Mutating an antibody Fv against a DUF3253 domain protein

The surface this antibody covers is a mixed one, formed by helices and neighbouring loops of a DUF3253 domain-containing protein from Aquiflexum gelatinilyticum. Aliphatic and aromatic side chains lie alongside acidic and basic ones. All the structures and changes in binding described here are predictions, and none has been measured.

Target: MANFPDSENPNILTLAIMEMCRVRKGEEFRPEDVVKWLFPESWEYFVEDVHAAMDDLQKKGKIEVLENGEPVCSEGFANADLRIRSKS

Starting Fv: VH: DVQLKQSGPGLVQPSQSLSITCTVSGFSVTFYSDHWVRQSPGKGLEWLGVIDYLGDTAYNAAFISRLTISKDNSKSQVFFKMNSLQANDTGIYYCGRSIFGKAISYWGQGTSVTVSS VL: DIQMTQTTSSLSASLGDRVTISCRASQDIDKNLNWYQQKPDGTVKLLIYYTDNLQSGVPSRFSGSGSGTDYSLTISNLEQEDIATYFCQQSYSSPRTFGGGTKLEIK

In silico complex, binder last:
């Protein structure tokens, strides 16, 4: 089990996105799928946060973000049907 | 290396309350949640509720009116209290820990509870 | 609530066999499906999470598969220690719900 930071911050969802890349074995997924997986009882409260984590990972080149199968920039757009795919 | 040990009474009279303490030991990660699950002859395994590492709770709606989950982080203990027990609450009650709220990776030994008149 | 169905409640097999246990959800759960083993003494442990991810310390003869509403657990090369009841569980939505279990016995 990987060590996670002890402090609350956006980095928890950054780690969760990367973990879902691993458990999905390269299949694409929505950012909401990450928080539904982690917090099925309360996931709606984390939707904005997971989109922010997705934007950060995309800016750092760690993931691809897709809309209708096409790479896009996701910053600030929370209502699209966005998909995440691992680059590595 | 994470271990969950449960304590609490096994025989409860109808209309009484059930209290179970789950004590967690061993290496732990930051982002965990502690769950309660019961097993009964009539309904099999039922998820009852969860408390996360921040102390926020969620309950199965069927139990929310009579169930309280709480914890004491300084003692590494999670508490289960269910009021107004009836015969169909007879079963085995488990605590369990998930990481990030994912699947329940670690389970307590179970507390056998009998509700008899 | 999402209902989880394990239509086979009891299953007999021989040592060394390959067995498959099925689980169906009442709606698409997007691979949020976990498998647990309950030994006769009541101890429970996680085997498989998120359809096909093996929990640390679980023998590789256990595997999972599925998507949508249909999922399965496969045990290859059955051993005596595999005598247990196996439960599927969805973690897609609250409340988390379990299948009715499949009891595995050795002939």
């Amino acid at each position: 089990m990987a060590n996670f930071p002890d402090s609350e911050n956006p980095n928890i969802l950054t780690l969760a996105i990367m973990e879902m890349c691993r458990v999905r074995k390269g299949e694409e997924f929505r950012p909401e799928d990450v928080v539904k997986w982690l917090f099925p009882e309360s996931w709606e409260y984390f939707v904005e946060d997971v989109h922010a984590a997705m934007d950060d990972l995309q800016k750092k080149g760690k993931i691809e973000v897709l809309e209708n199968g096409e790479p896009v920039c996701s910053e600030g757009f929370a209502n699209a049907d966005l998909r995440i795919r691992s680059k590595s | 290396d994470v271990q969950l040990k449960q304590s609490g009474p096994g025989l409860v009279q109808p209309s009484q309350s059930l209290s179970i303490t789950c004590t967690v030991s061993g290496f732990s990660v930051t982002f965990y949640s502690d769950h309660w699950v019961r097993q009964s002859p009539g309904k099999g395994l039922e998820w009852l509720g969860v408390i996360d590492y921040l102390g926020d709770t969620a309950y199965n709606a069927a139990f929310i009116s009579r169930l309280t989950i709480s914890k004491d982080n300084s003692k590494s203990q999670v508490f289960f209290k269910m009021n107004s027990l009836q015969a169909n609450d007879t079963g085995i009650y488990y605590c369990g820990r998930s990481i990030f709220g994912k699947a329940i990776s670690y389970w307590g030994q179970g507390t056998s509870v009998t509700v008899s008149s | 609530d999402i209902q989880m169905t394990q239509t086979t409640s009891s299953l007999s097999a021989s040592l060394g066999d390959r067995v498959t246990i099925s689980c169906r959800a009442s709606q698409d759960i997007d691979k949020n499906l976990n498998w647990y083993q309950q030994k006769p003494d009541g101890t429970v442990k996680l085997l498989i999470y998120y359809t096909d991810n093996l929990q640390s310390g679980v023998p590789s003869r256990f595997s999972g598969s599925g998507s949508g509403t249909d999922y399965s657990l496969t045990i290859s090369n059955l051993e005596q220690e595999d005598i247990a009841t196996y439960f599927c569980q969805q973690s897609y939505s609250s409340p988390r719900t379990f299948g009715g279990g499949t009891k595995l016995e050795i002939k």

Binder residues carry H: for the heavy chain or L: for the light chain, and target residues have no prefix. Numbering runs sequentially along each chain and follows no antibody scheme. Each trial is built on the current lead, the best design so far, and compared with it.

Trial 1. L:Y49K replaces a framework tyrosine that hydrogen bonds to R22. The mutation is predicted to make the Fv bind worse, and it is dropped. The complex cannot be placed reliably, so there are no new contacts to read. A plausible reason is that lysine brings a positive charge toward an arginine and cannot accept a hydrogen bond as the tyrosine hydroxyl can.

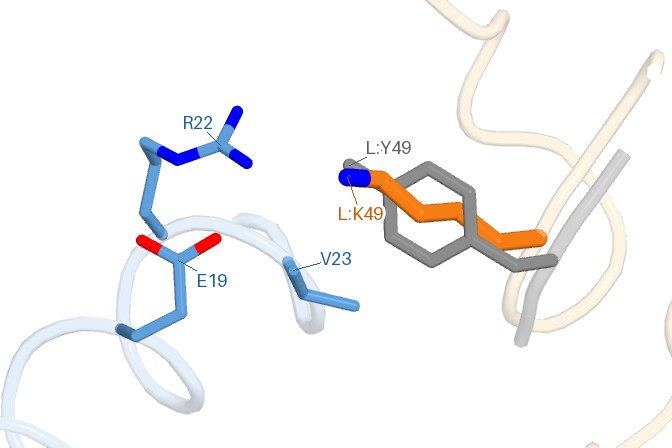
L:Y49K near E19, R22 and V23, with the old side chain gray, the new one orange and target residues blue, as in every close-up. Here and below, any dashes link polar atoms that lie close in one sampled model; the text counts only contacts that most of the models share.

Trial 2. H:F31Y + H:K102P changes a CDR-H1 phenylalanine resting against F4 and I12, and a CDR-H3 lysine that only grazes E19 and W37. Predicted affinity rises, and the pair becomes the current lead. H:Y31 keeps the I12 contact, while H:P102 lies against W37 and P40. A compact, rigid ring may suit those nonpolar neighbours better than a flexible, charged chain, but the gain cannot be assigned to either mutation alone.

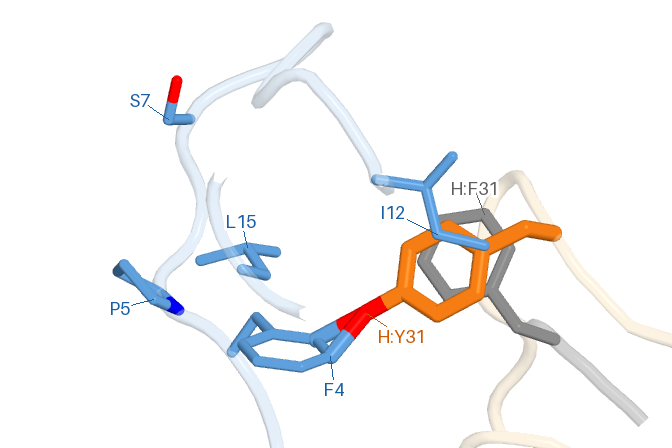
H:F31Y with F4, P5, S7, I12 and L15.

Trial 3. L:R96Y replaces the CDR-L3 arginine that forms a salt bridge with E41. Modelled recognition of the target is far better, and the mutation is carried forward. The tyrosine itself merely brushes P40, but the whole Fv shifts. In CDR-H2, H:D52 and H:L54 now meet F39, and H:Y53 meets I12. The contacts of H:W47 with E41 and H:P102 with W37 go, as does the salt bridge from L:D30 to R24. The benefit is probably indirect: releasing E41 may let the heavy chain settle onto hydrophobic surface, which could be worth more than an exposed ion pair.

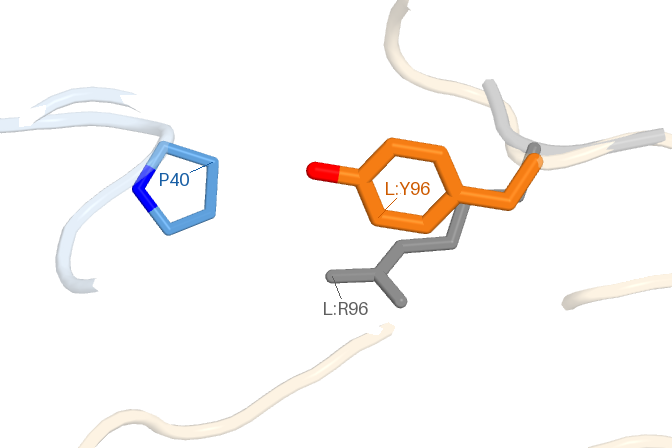
L:R96Y beside P40, with the old binder superimposed on the new pose.

Trial 4. H:G101S adds a side chain to a CDR-H3 glycine that has only marginal contact with W37. The predicted hold on the target is tighter, so this variant takes over as the current lead. The serine sits against W37, H:P102 returns to that ring, H:A58 meets P40, and the salt bridge between L:D30 and R24 re-forms. A small side chain probably fills space beside the tryptophan, and giving up glycine may also steady the loop.

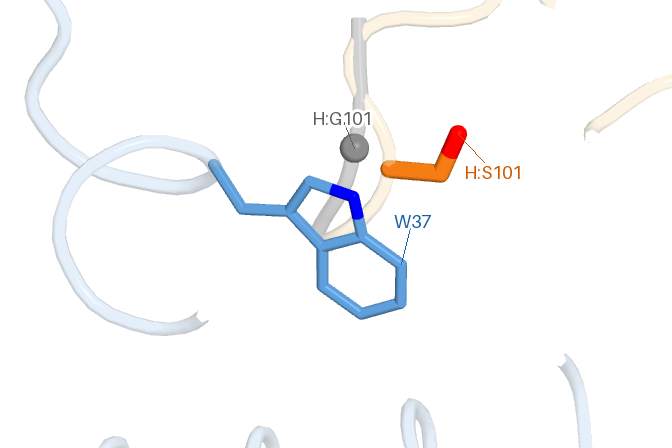
H:G101S next to W37.

Trial 5. L:N32D puts a negative charge on a CDR-L1 residue at the very edge of W37. The Fv is expected to bind about as well as before, and the current lead stays. Aspartate makes the same faint contact as asparagine, which suggests that this position is too peripheral for the charge to matter much.

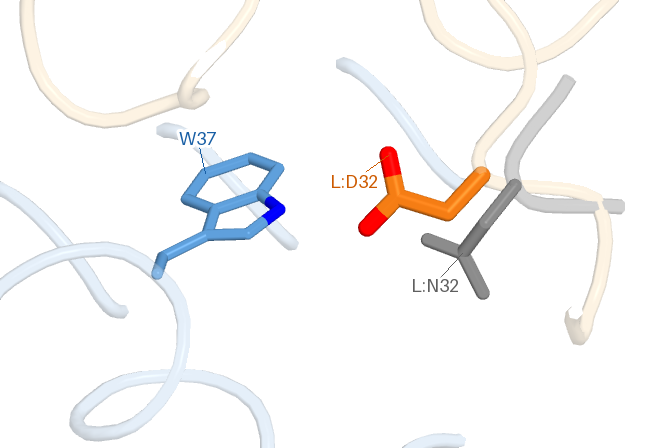
L:N32D and the neighbouring W37.

Trial 6. H:L54M swaps the CDR-H2 leucine that leans on F39 and F46. Computed affinity stays roughly level, and leucine is retained. Methionine keeps F39 and reaches F4 in place of F46. Trading one phenylalanine partner for another looks like an even exchange for two hydrophobic side chains of similar size.

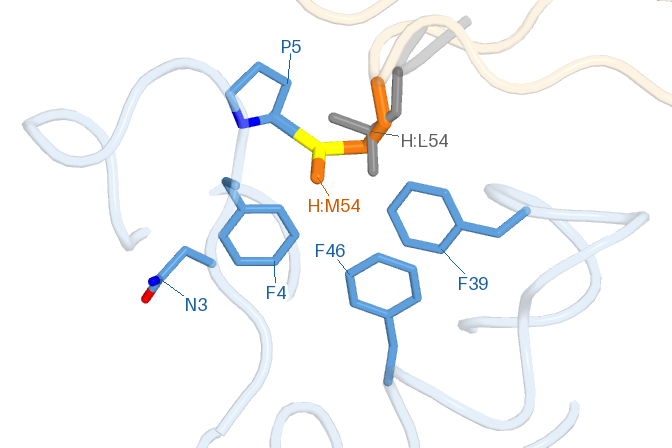
H:L54M with N3, F4, P5, F39 and F46.

Trial 7. H:Y53D replaces the CDR-H2 tyrosine that lies against I12 and F39. Predicted recognition is far poorer, and the mutation is discarded. Aspartate finds no lasting partner, the pose moves, and the contacts of H:Y31 with L15 and H:A58 with P40 disappear. A short, charged group probably cannot cover this hydrophobic patch, and burying it there would mean stripping away its water.

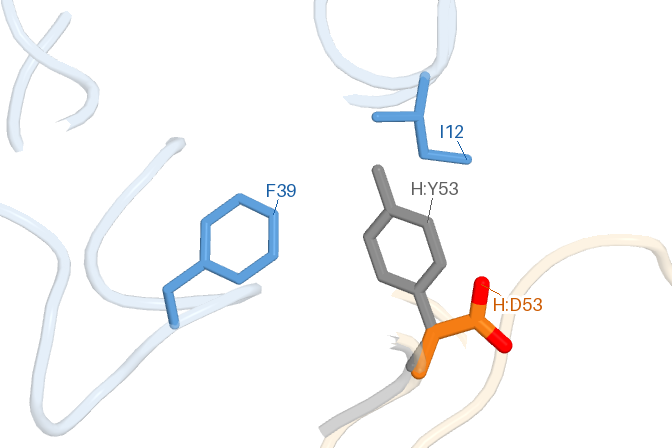
H:Y53D with I12 and F39.

Trial 8. H:Y53H puts a different ring in place of that same tyrosine on I12 and F39. The modelled grip is looser, so tyrosine stays. Histidine reaches I12 but not F39. The penalty is smaller than with aspartate, which fits the idea that a ring helps here and that a smaller, more polar one does only part of the job.

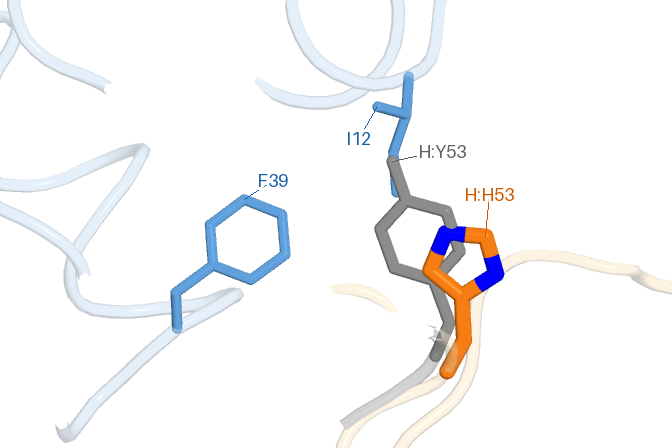
H:Y53H with I12 and F39.

Trial 9. H:P102H replaces the CDR-H3 proline nestled against W37. This is predicted to make the Fv bind far worse, and it is not kept. Histidine hydrogen bonds to the W37 backbone and touches P40, but CDR-H2 loses its contacts from H:D52 to F39 and H:A58 to P40, along with the hydrogen bond from H:D56 to S42. The bulkier residue may hold the target away from CDR-H2, or CDR-H3 may miss the stiffness of proline.

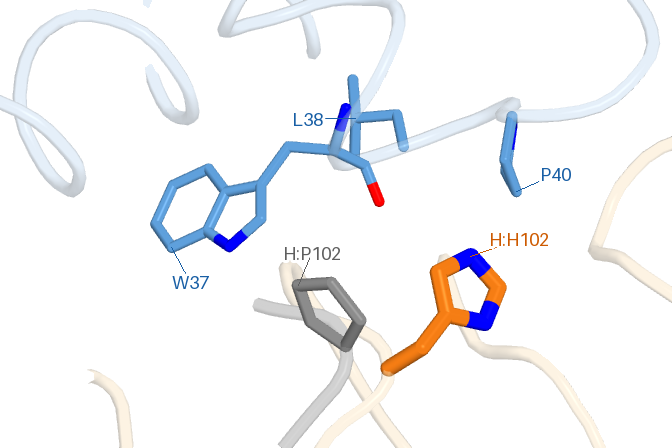
H:P102H with W37, L38 and P40.

Trial 10. H:D52W + L:N32V changes the CDR-H2 aspartate against F39 and the asparagine at the edge of W37. Expected affinity falls, and neither mutation is adopted. The tryptophan lies on P40 and hydrogen bonds to E41, while the valine has no consistent contact. H:D56 trades its bond to S42 for contact with E41, H:A58 leaves P40, and H:P102 leaves W37. Crowding by the large ring could explain this, although the valine may contribute too.

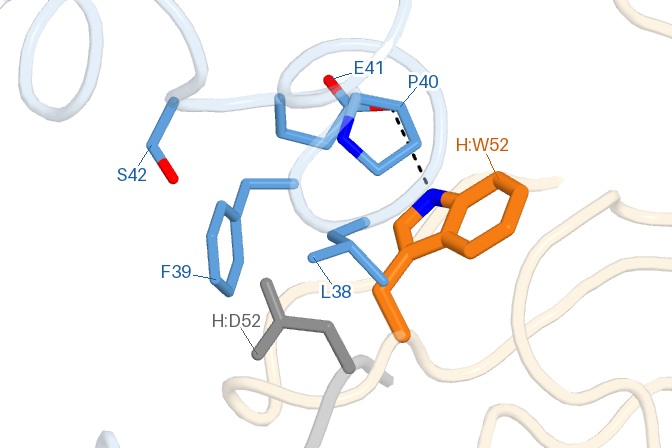
H:D52W with L38, F39, P40, E41 and S42.

Trial 11. H:A58N enlarges the CDR-H2 alanine that sits against P40. Computed recognition is poorer, so alanine remains. Asparagine hydrogen bonds to E41 instead of resting on P40, and over on the light chain L:K31 no longer lies snugly against E27. An exposed hydrogen bond competes with water and probably does not repay the loss of a close nonpolar fit.

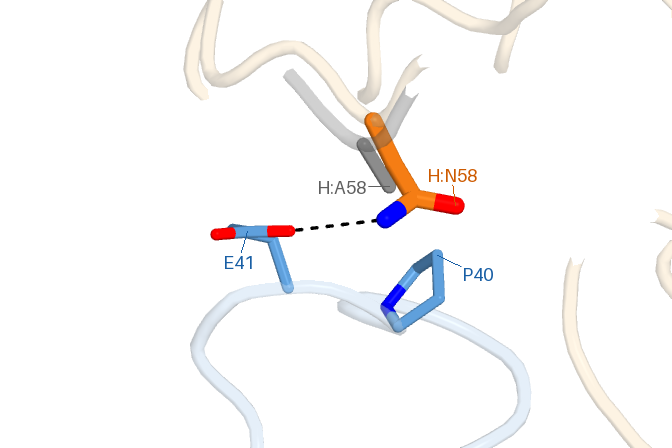
H:A58N beside P40 and E41.

Trial 12. H:L54M + L:N32D combines two earlier mutations, at the leucine on F39 and F46 and the asparagine skimming W37. The predicted hold is neither appreciably tighter nor looser, and the current lead is unchanged. Methionine contacts only F39 this time, and aspartate hydrogen bonds to W37. That bond brings no evident net gain, and the pair behaves much as each mutation does alone.

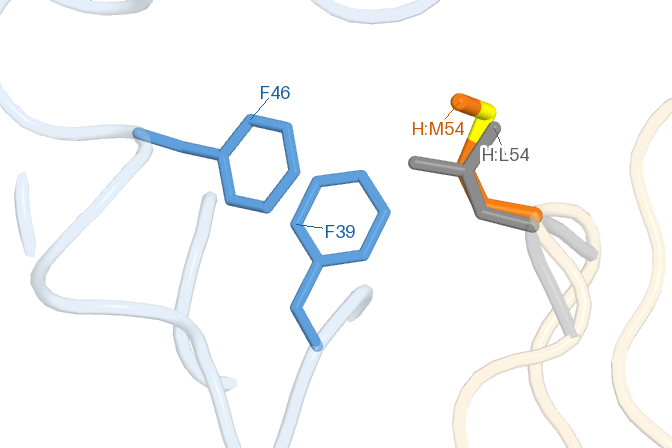
H:L54M, from the paired variant, with F39 and F46.

Trial 13. H:S101V replaces the serine against W37 with a branched, nonpolar residue. The Fv is predicted to bind much the same, and serine stays. Valine also rests on W37. Together with the glycine comparison, this suggests that having a small side chain matters more here than having a hydroxyl.

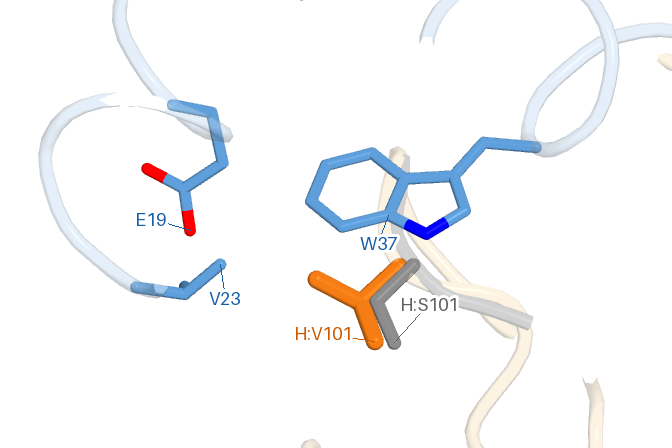
H:S101V with E19, V23 and W37.

Trial 14. H:Y31F + H:S101G restores two starting residues, in place of the tyrosine on I12 and L15 and the serine on W37. Modelled affinity falls, and both reversions are rejected. Phenylalanine touches I12, L38 and F39, while glycine hardly reaches W37. The interactions of H:A58 with P40, H:P102 with W37 and L:D30 with R24 all vanish. These are the very ones gained in trial 4, so glycine is the likelier cause, and the value of the H:Y31 hydroxyl remains unresolved.

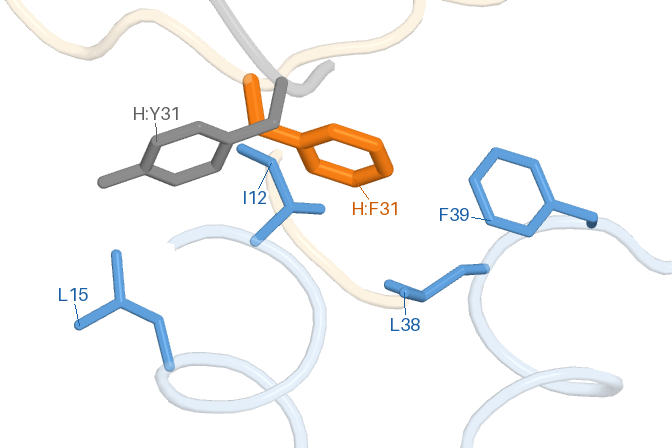
H:Y31F with I12, L15, L38 and F39.

Trial 15. H:Y53F + L:Y50L alters the tyrosine on I12 and F39, and a CDR-L2 tyrosine that lies along V23 and R24 and hydrogen bonds to R24. Predicted recognition is far poorer, and the pair is set aside. No trustworthy pose emerges, so contacts cannot explain the result. Leucine lacks both the ring and the hydroxyl of L:Y50, which makes it a reasonable suspect, but H:Y53 loses its hydroxyl too and neither mutation is tested alone.

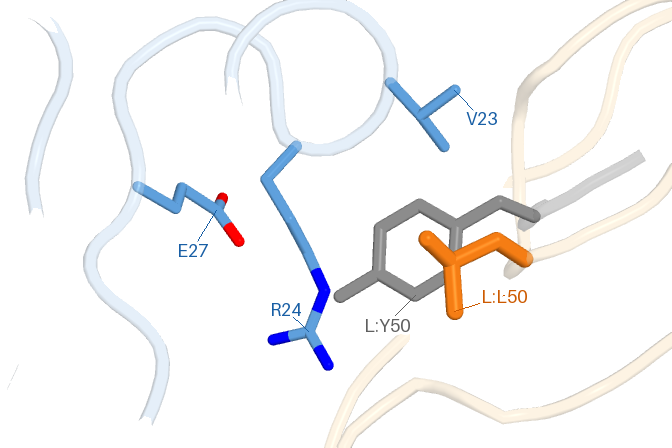
L:Y50L with V23, R24 and E27.

The best design overall is the one from trial 4, carrying H:F31Y + H:G101S + H:K102P + L:R96Y. It is predicted to bind far better than the starting Fv, and its interface is modelled with confidence.

Final Fv: VH: DVQLKQSGPGLVQPSQSLSITCTVSGFSVTYYSDHWVRQSPGKGLEWLGVIDYLGDTAYNAAFISRLTISKDNSKSQVFFKMNSLQANDTGIYYCGRSIFSPAISYWGQGTSVTVSS VL: DIQMTQTTSSLSASLGDRVTISCRASQDIDKNLNWYQQKPDGTVKLLIYYTDNLQSGVPSRFSGSGSGTDYSLTISNLEQEDIATYFCQQSYSSPYTFGGGTKLEIK

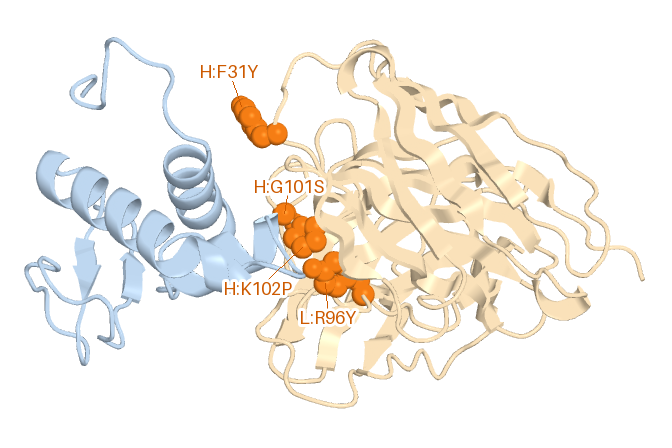
The final complex, with the target pale blue, the binder pale orange and side chains that differ from the start as orange spheres.

So what does this target want? The predictions favor heavy-chain coverage of its hydrophobic surface: an aromatic residue at H:31 against I12 and L15, tyrosine at H:53 across I12 and F39, and leucine or methionine at H:54. H:F100, which is never varied, spans I12, L15, A16, E19 and W37. Compact residues do best around W37 and P40, namely serine or valine at H:101, proline at H:102 and alanine at H:58.

On the polar side, the favored design keeps L:Y49 and L:Y50 hydrogen bonded to R22 and R24. It also has salt bridges from L:D30 to R24, L:K31 to E27 and L:D52 to K25, though these residues are not tested by mutation. L:32 tolerates asparagine or aspartate.

The predictions argue against lysine at L:49, aspartate or histidine at H:53, glycine at H:101 and histidine at H:102. They also give no reason to chase E41. Tyrosine at L:96 does far better than the arginine that pairs with it, and both variants that add a hydrogen bond to E41 are predicted to bind worse.